The surface covered by this nanobody brought together loops, helices and a short strand, with hydrophobic patches lying among charged side chains. It belonged to L-malyl-CoA/beta-methylmalyl-CoA lyase (citE1) from Haloarcula marismortui.

Target sequence: MTRLCRTFQTAPAAIPNDNSAKFLVSGLTSKGFQAPDWLVPDIEDGTAPSMKDEAVDNIIEHIPDHADDFAGDILPRVEWAYDDANARERGIEQVTRLAEAVGEELDGFVFPKVGRLDDVRDAAGVIADAERDAGLPEGTLEMAIILETAPGRSDLREICQYATDSRLSGLVFGPVDYTAELGGRTLDGERPRWDGLLEALSNETSAADIVAIGGPFDQLFHERAGVTYYNAEGYADQVAYEATIGIDGSWSLHPKQTEQANRIHMPTVEEMERDLHKIESFNEAKREGTGAVVVDGQMVDEATYKNFANTVKTVRAIDETHPAQTEAYYDDDLLARARDVELIFG

Starting nanobody: QVQLVESGGGMVQPGGSLRLSCAASGFTFSSYEMSWVRRAPGKGPEWVSTISSSGGSTSYADSVKGRFTISRDNAKNTLYLQMNSLKPEDTALYYCARGFEYYYSGTLRYGMDVWGQGTQVTVSS

Backbone model:
């Protein structure tokens, strides 16, 4: 997998404020571990219906000023819905306008509320038409979709298989709209558990070598006695769970969440040291003509080597996009070893 | 590393005055709203005062209005709380906190994301 997305940060592209682009610009200018792998300027649910045109205008105005300094990728979320012709029409216009005005600075688009495979193909066609009309090379703009409808869930495997030869590079889970479409309920404040869907998402996206991204965590705050403070523990728990079941990235509603998710999705110093040592020891043994070796009481062979190589591949992907993060997180010697080691089996 | 360190607390008689300070480091102080929050013995936290990033706008809880003055020196990365006419009810651990804004579900919301360790203020005769 070559597509890095530890964090999918939505930022409203317009808000009812004297500085309507406030959160868009904040996302574009985030630094350090608050810088997301994917910034998603949000025209859709993050922006009020009366402000959709202003949201597009803000993206066109501000992306050129910041894109050269933004290390991650920029994928606006446009309007769309498999069952709403008016939403689809507005989404087509938004993609067309954005591709023409700032398509060279954008990396792709996010389509919400997609339906079955044919609807996903229709969305991909909108991007292809916009590329052609804007004079952009075919395939310049990627597509991610939000899996949040019953028809979309029904076609999950087919949609992922389509991705292997298309611009579709990621699937994102939208639990609120999904629950509502199924007629699900929240009883006594308890969130629905969609563990089975998340497992299927991780499985099918892995088979297609595309990214899987978990849903948002909107309980950003605790409130006690009139004081509101950030809910760091709740988000960390969700991100850790997503990481343990093989979800590649986490949805973020704010740079504080982005910082947490970026760090949780990093290999730890201890993991890196352990796995590098095993790789280095195996490489030396291989040069001496053996195919397996015991390192620290563990057999290292081709099958187990690949597990250790995944750690190095993850760090290299982060390092390519955000060298300031890897240089701050790992000491110089450890990072140099990760950059330089030969991955014989990969 | 983002840090907030309060100082200037102590014991004072009713009617007295104290000036609290909060030294900020690890972030661009002038870009953030800042607040004072206090916690009295056996009680939950209570908002005291907030000051805008520039210092041009201030707000106060009714219980301290007219007696307390929040201020900041952006060149020194320091937040202040001047407390006059102190009452026994003002006895609390006083915290400096950094403001945190976000927009979700059609609403601009505020919270606090970084806190100091607090400085104790005790008002007793």
């Amino acid at each position: 997998m070559t597509r890095l997305c530890r964090t999918f940060q939505t930022a409203p592209a317009a808000i009812p404020n004297d500085n309507s682009a406030k959160f868009l610009v904040s996302g574009l200018t985030s630094k350090g571990f608050q810088a997301p792998d994917w910034l998603v300027p949000d025209i859709e649910d993050g922006t009020a219906p009366s402000m959709k045109d202003e949201a597009v205008d803000n993206i066109i105005e501000h992306i050129p000023d910041h894109a050269d300094d933004f290390a991650g990728d920029i994928l606006p979320r446009v309007e769309w819905a498999y069952d709403d012709a008016n939403a689809r029409e507005r989404g087509i216009e938004q993609v067309t306008r954005l591709a023409e005005a700032v398509g060279e600075e954008l990396d792709g688009f996010v389509f919400p509320k997609v339906g079955r495979l044919d609807d996903v193909r229709d969305a991909a066609g909108v991007i292809a038409d916009a590329e052609r009309d804007a004079g952009l090379p075919e395939g310049t703009l990627e597509m991610a979709i939000i899996l949040e409808t019953a028809p979309g869930r029904s076609d999950l495997r087919e949609i992922c298989q389509y991705a292997t030869d298309s611009r579709l590079s990621g699937l994102v889970f939208g639990p609120v709209d999904y629950t509502a479409e199924l007629g699900g309920r929240t009883l006594d404040g308890e969130r629905p558990r969609w563990d089975g869907l998340l497992e299927a998402l991780s499985n099918e996206t892995s088979a297609a070598d595309i990214v899987a991204i978990g849903g948002p965590f909107d309980q950003l705050f605790h409130e006690r006695a009139g004081v509101t403070y950030y809910n760091a523990e709740g988000y960390a728990d969700q991100v850790a769970y997503e990481a343990t079941i093989g979800i590649d990235g986490s949805w973020s509603l704010h740079p504080k969440q982005t910082e947490q998710a970026n760090r949780i999705h990093m290999p730890t110093v201890e993991e890196m040291e352990r796995d590098l040592h095993k790789i280095e020891s195996f490489n030396e043994a291989k040069r001496e003509g053996t195919g397996a070796v015991v390192v620290d009481g563990q057999m290292v062979d081709e099958a187990t080597y690949k597990n250790f190589a995944n750690t190095v591949k993850t760090v290299r992907a982060i390092d390519e996009t955000h060298p300031a993060q890897t240089e701050a997180y790992y000491d110089d010697d450890l990072l140099a070893r990760a950059r330089d080691v030969e991955l014989i089996f990969g | 590393q983002v840090q907030l360190v309060e100082s200037g607390g102590g014991m004072v008689q009713p009617g007295g005055s104290l000036r609290l300070s909060c030294a900020a480091s690890g972030f661009t102080f002038s870009s953030y709203e800042m607040s004072w929050v206090r916690r009295a013995p056996g009680k939950g936290p209570e908002w005291v005062s907030t000051i805008s990033s520039s210092g041009g706008s201030t707000s106060y809880a009714d219980s301290v209005k007219g007696r307390f003055t929040i201020s900041r020196d952006n060149a020194k990365n320091t937040l202040y709380l001047q407390m006059n006419s102190l009452k026994p009810e003002d006895t609390a651990l006083y915290y400096c906190a950094r403001g945190f804004e976000y927009y979700y579900s059609g609403t601009l919301r505020y919270g606090m994301d970084v806190w100091g360790q607090g400085t104790q203020v005790t008002v007793s005769s």

Residues are numbered sequentially along each chain, without an antibody numbering scheme. All structures and outcomes here came from a predictive model, and none was checked by experiment.

At the start, the binder's third complementarity-determining loop, CDR3, made most of the contacts. Its F100 lay against the target's L220, F221, Y230, H254 and K256, and its Y103 against P12, I15, P16 and F23. The backbone of binder M112 hydrogen-bonded to that of target T228 and Y230, while the framework's P45 and W115 rested nearby on target V227.

The first step changed three CDR3 residues: E to K at position 101, Y to T at position 102 and Y to W at position 104. On the target, E101 had formed a salt bridge with K22, Y102 had touched L220, F221 and H254, and Y104 had touched D218 and L253. The variant ranked about level and was set aside. K101 now faced the like-charged target K22, T102 hydrogen-bonded to the backbone of target L253, and W104 also reached target P216. Gains and losses may have cancelled.

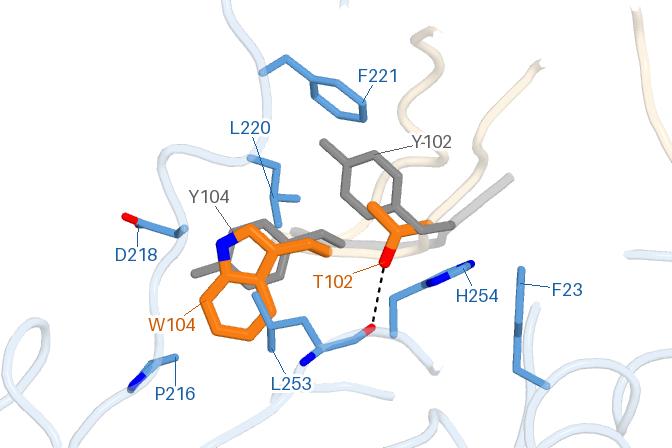
Y to T at position 102 and Y to W at position 104, with old side chains gray, new ones orange, and target residues including D218 and H254 blue. The close-ups each come from a single predicted structure, whose polar contacts are dashed; some don't hold up in repeat predictions, and the text doesn't count them.

The next step paired Y to T at position 102 with Y to R at position 104, removing the rings beside target F221 and D218. This was expected to help slightly, and it became the working design. T102 kept its contacts with target L220 and H254, while R104 formed a salt bridge with target D218. Either the charge pair or the smaller residue at 102 could have been responsible.

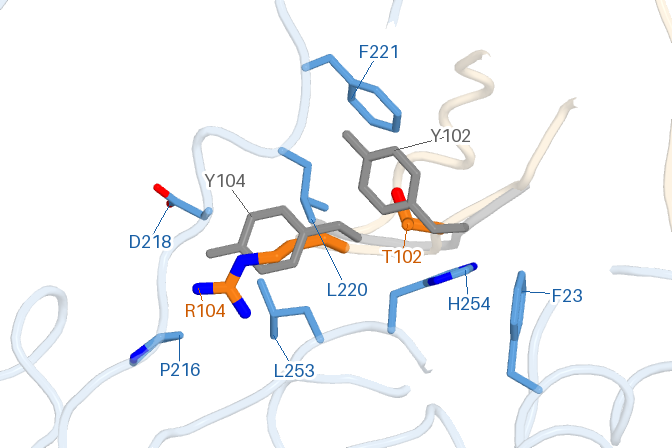
Y to T at position 102 and Y to R at position 104, near target D218, L220 and H254.

Then came R to Y at position 104, undoing the pairing with target D218, and S to R at position 105, where serine had no lasting contact. The model predicted tighter binding, and both changes were kept. Y104 settled back against target D218 and L253, and R105 formed salt bridges with target D45 and D177. The long, positive side chain probably exploited an acidic patch beyond serine's reach.

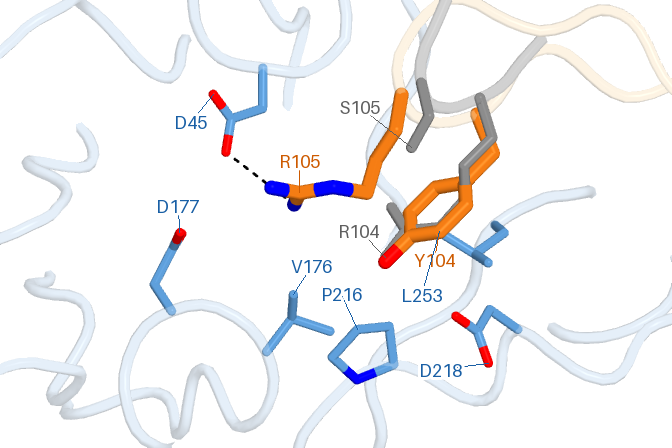
R to Y at position 104 and S to R at position 105, with target D45, D177, D218 and L253.

The following step combined E to T at position 101, T to I at position 102 and R to Y at position 109. The old residues had met target K22 and H254, L220 and H254, and F221, respectively. Predicted binding hardly moved, so the working design stood. I102 added target L253 and Y109 added target L220, but T101 lost the salt bridge and binder L108 left target F23. The extra packing apparently brought no net benefit.

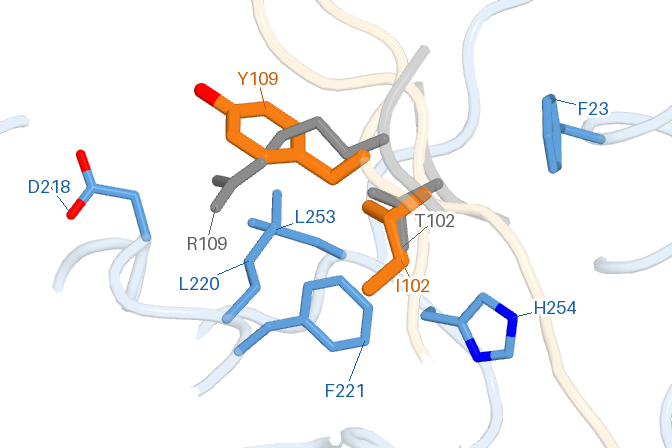
T to I at position 102 and R to Y at position 109, with target L220, F221 and L253.

A single change followed, T to V at position 102, where threonine lay against target L220 and H254. It ranked slightly higher and was carried forward. Valine touched the same two residues. It has nearly threonine's shape, with a methyl replacing the hydroxyl, so the gain likely came from a better match to the nonpolar L220.

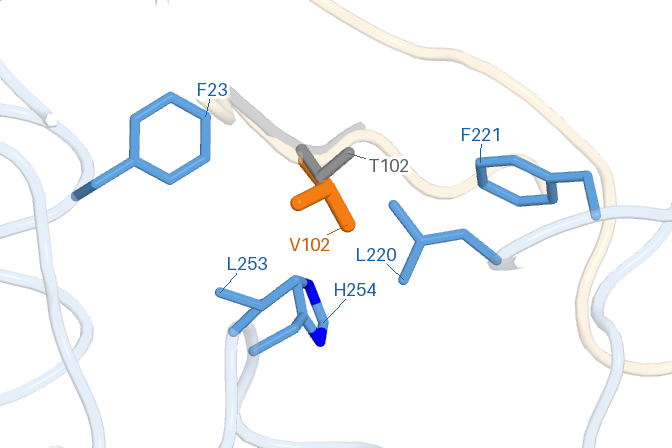
T to V at position 102, beside target L220 and H254.

Next were E to T at position 101, Y to W at position 104 and R to S at position 105. E101 had paired with target K22 and R105 with target D45, while Y104 had rested on target D218 and L253. By the model, this variant was about as likely to bind as before, and it was dropped. W104 gained target P216 and a hydrogen bond to D218, and binder E33 took over the pairing with K22. S105 held no contact, a loss that may have offset those gains.

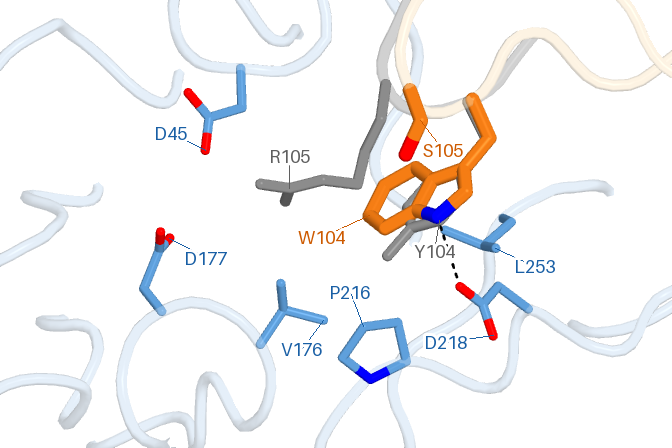
Y to W at position 104 and R to S at position 105, with target D45, D177, P216 and D218.

Another step made F to E at position 100, replacing a ring seated among target F221, Y230, H254 and K256. The change was predicted to weaken binding greatly and was rejected. The model could no longer place the binder with confidence, so no new contacts could be read. Most likely a carboxylate, costly to bury, could not replace the ring in this largely aromatic site, even with a lysine nearby.

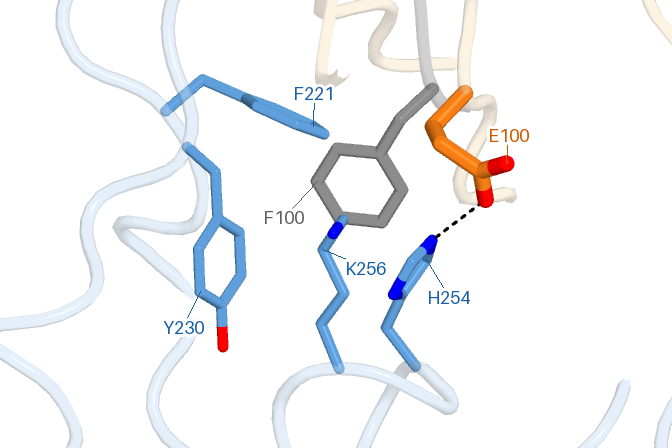
F to E at position 100, with target F221, Y230, H254 and K256.

E to T at position 101 and Y to W at position 104 then returned as a pair, again replacing the partners of target K22 and of D218 and L253. The variant ranked slightly higher and became the working design. T101 only grazed the target, whereas W104 added target P216 and hydrogen-bonded to D218. Binder Y110 also gained a backbone hydrogen bond to target T228. This variant differed from the earlier triple change only in keeping R105, which suggested a modest contribution from that arginine.

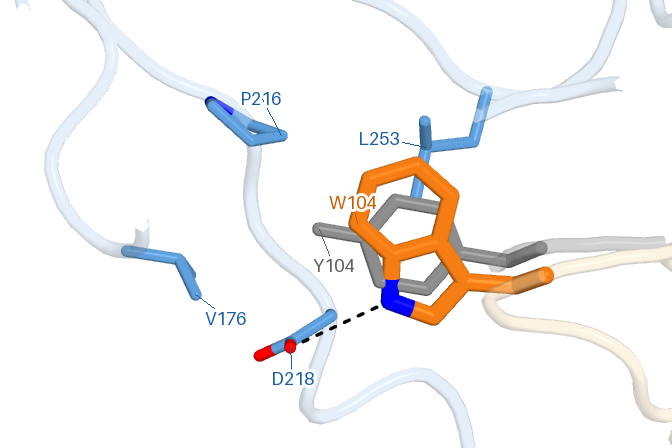
Y to W at position 104, with target P216, D218 and L253.

The next step joined S to Y at position 53, a CDR2 site without a steady partner, to W to Y at position 104, where tryptophan had hydrogen-bonded to target D218. The ranking barely changed, and neither was kept. Y53 hydrogen-bonded to target N19 and leaned on K22, but the hydrogen bonds from binder positions 104 and 110 disappeared, perhaps an even trade.

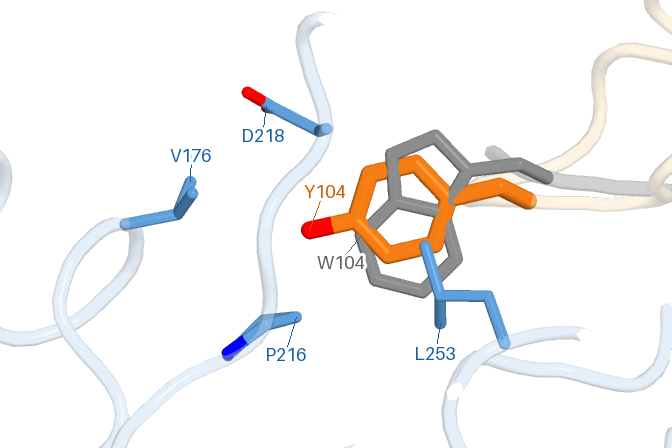
W to Y at position 104, with target P216, D218 and L253.

Four changes then came together: T to Y at position 50, S to H at position 53, W to Y at position 104 and L to Y at position 108. T50 and S53 had made no lasting contact, W104 had covered target P216, D218 and L253, and L108 had touched target F23. The combination was predicted to bind more tightly, and all four were adopted. Y108 lay against target I15 and P16 and hydrogen-bonded to the P16 backbone. Y50 found no partner, H53 only brushed target K22, and Y104 kept D218 and L253. The ring and hydroxyl of Y108 offered a plausible explanation, although no variant isolated that change.

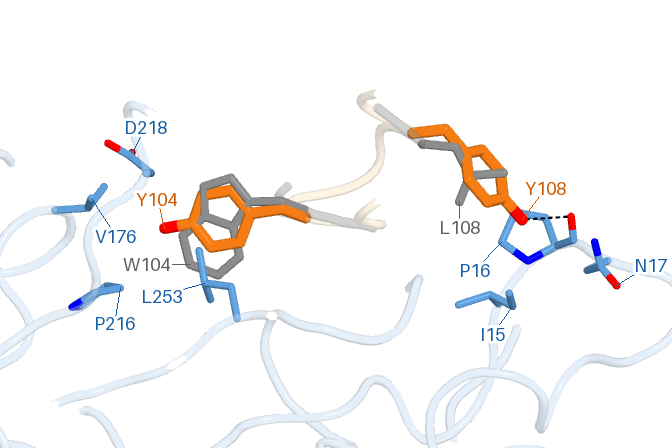
W to Y at position 104 and L to Y at position 108, with target I15, P16, D218 and L253.

S to R at position 31, in CDR1, and S to Y at position 59, in CDR2, replaced two serines that had not engaged the target. They were expected neither to help nor to hurt and were left out. R31 hydrogen-bonded to target T29, while Y59 remained unengaged. A peripheral hydrogen bond may have added little because water can serve the same groups.

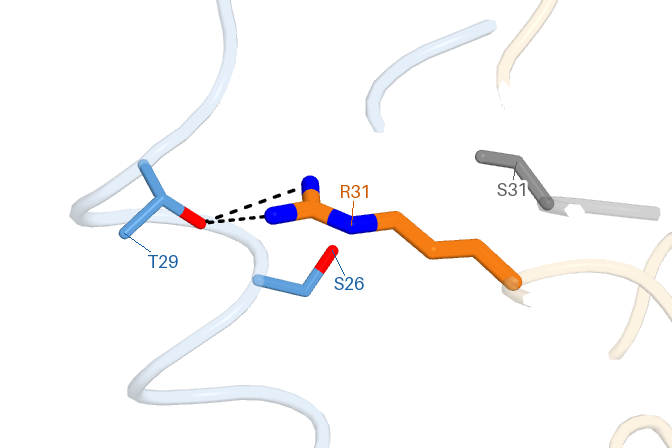
S to R at position 31, near target S26 and T29.

The following step made S to Q at position 31, H to E at position 53 and M to L at position 112. S31 had been free, H53 had skimmed target K22, and M112 had paired with the backbone of target T228 and Y230. With no real change in rank, the working design remained. Q31 found no partner, and E53 formed a salt bridge with K22 to no evident advantage. L112 preserved the backbone bonds, which do not directly involve the side chain.

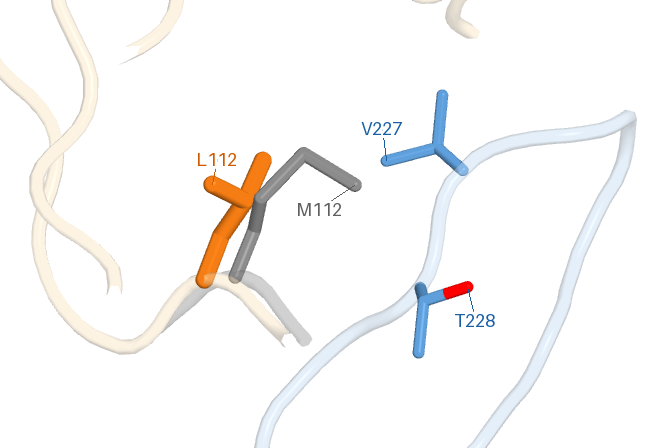
M to L at position 112, beside target V227 and T228.

Then came V to I at position 102 and G to Y at position 111. Valine had rested on target L220 and H254, and glycine had lightly met target F221 and T228. The model judged this variant far less likely to bind, and it was discarded. Y111 pressed against target L220, F221 and T228, but the whole binder shifted, I102 barely reached L220, and F100 lost target Y230. Since isoleucine had been tolerated earlier, the likelier cause was a large ring where there had been little room.

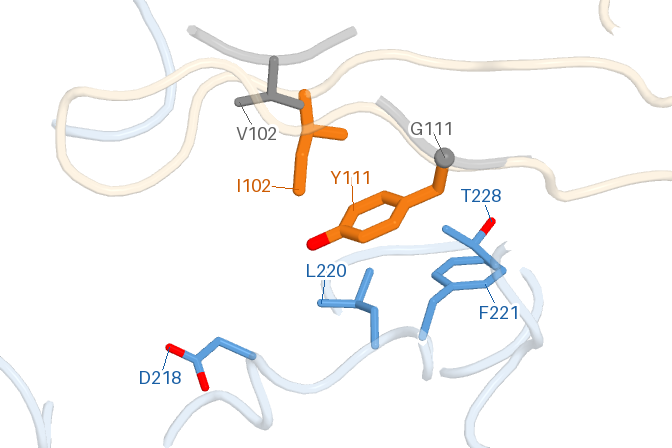
G to Y at position 111 and V to I at position 102, with the old binder laid onto the new pose near target L220, F221 and T228.

Another step combined S to R at position 31 with H to E at position 53, where the only contact had been histidine's faint one with target K22. Predicted binding stayed about the same, and the pair was not retained. R31 hydrogen-bonded to target S26, T29 and S30, and E53 formed a salt bridge with K22. These polar contacts may only have repaid the cost of displacing water.

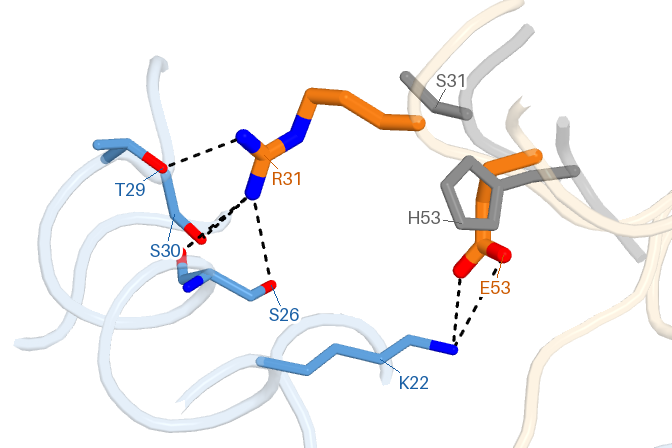
S to R at position 31 and H to E at position 53, with target K22, S26, T29 and S30.

H to E at position 53 was also tried with V to W at position 102, replacing the histidine near target K22 and the valine on target L220 and H254. This ranked far lower and was dropped. E53 again paired with K22. W102 lay on target L220 and F221 but lost H254, while binder F100 lost F221 and Y108 lost its hydrogen bond to target P16. Because E53 had appeared in two neutral variants, tryptophan probably did the damage by crowding the loop.

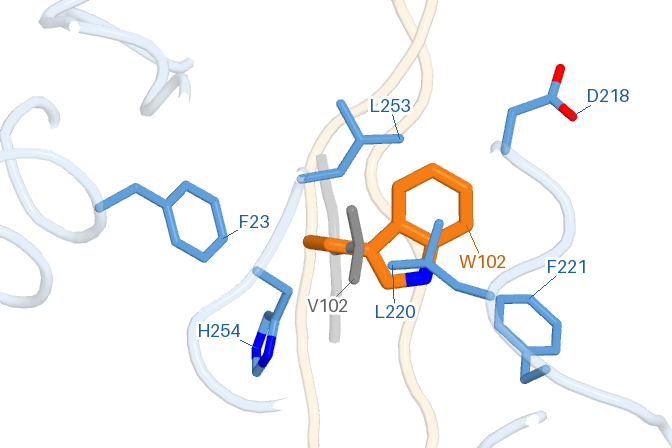
V to W at position 102, with target L220, F221 and H254.

The best design overall was the working design left by the four-change step: QVQLVESGGGMVQPGGSLRLSCAASGFTFSSYEMSWVRRAPGKGPEWVSYISHSGGSTSYADSVKGRFTISRDNAKNTLYLQMNSLKPEDTALYYCARGFTVYYRGTYRYGMDVWGQGTQVTVSS

It carried T to Y at position 50, S to H at position 53, E to T at position 101, Y to V at position 102, S to R at position 105 and L to Y at position 108. It ranked far higher than the start, and its interface was predicted with confidence.

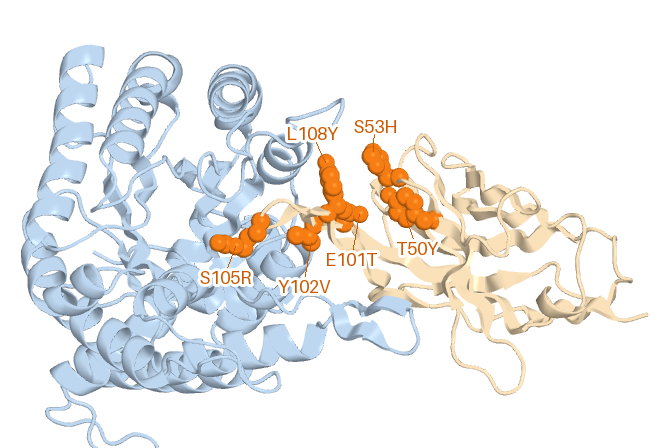
The final complex, with the target pale blue, the binder pale orange, and side chains that differ from the start as orange spheres.

Against this target, the predictions favored an interface carried by CDR3. They favored aromatic rings at binder position 100, against target F221, Y230 and H254, and at 104, against D218 and L253. A compact nonpolar residue suited position 102, beside target L220, and arginine at 105 reached the acidic D45 and D177. The best design also laid tyrosines 103 and 108 on target I15 and P16, paired the backbone at 112 with target T228 and Y230, and set framework residues on V227, though these contacts were not tested separately. The predictions argued against a negative charge at 100 and probably against tryptophan at 102 or bulk at 111, and they showed no clear reward for extra polar contacts from positions 31 and 53.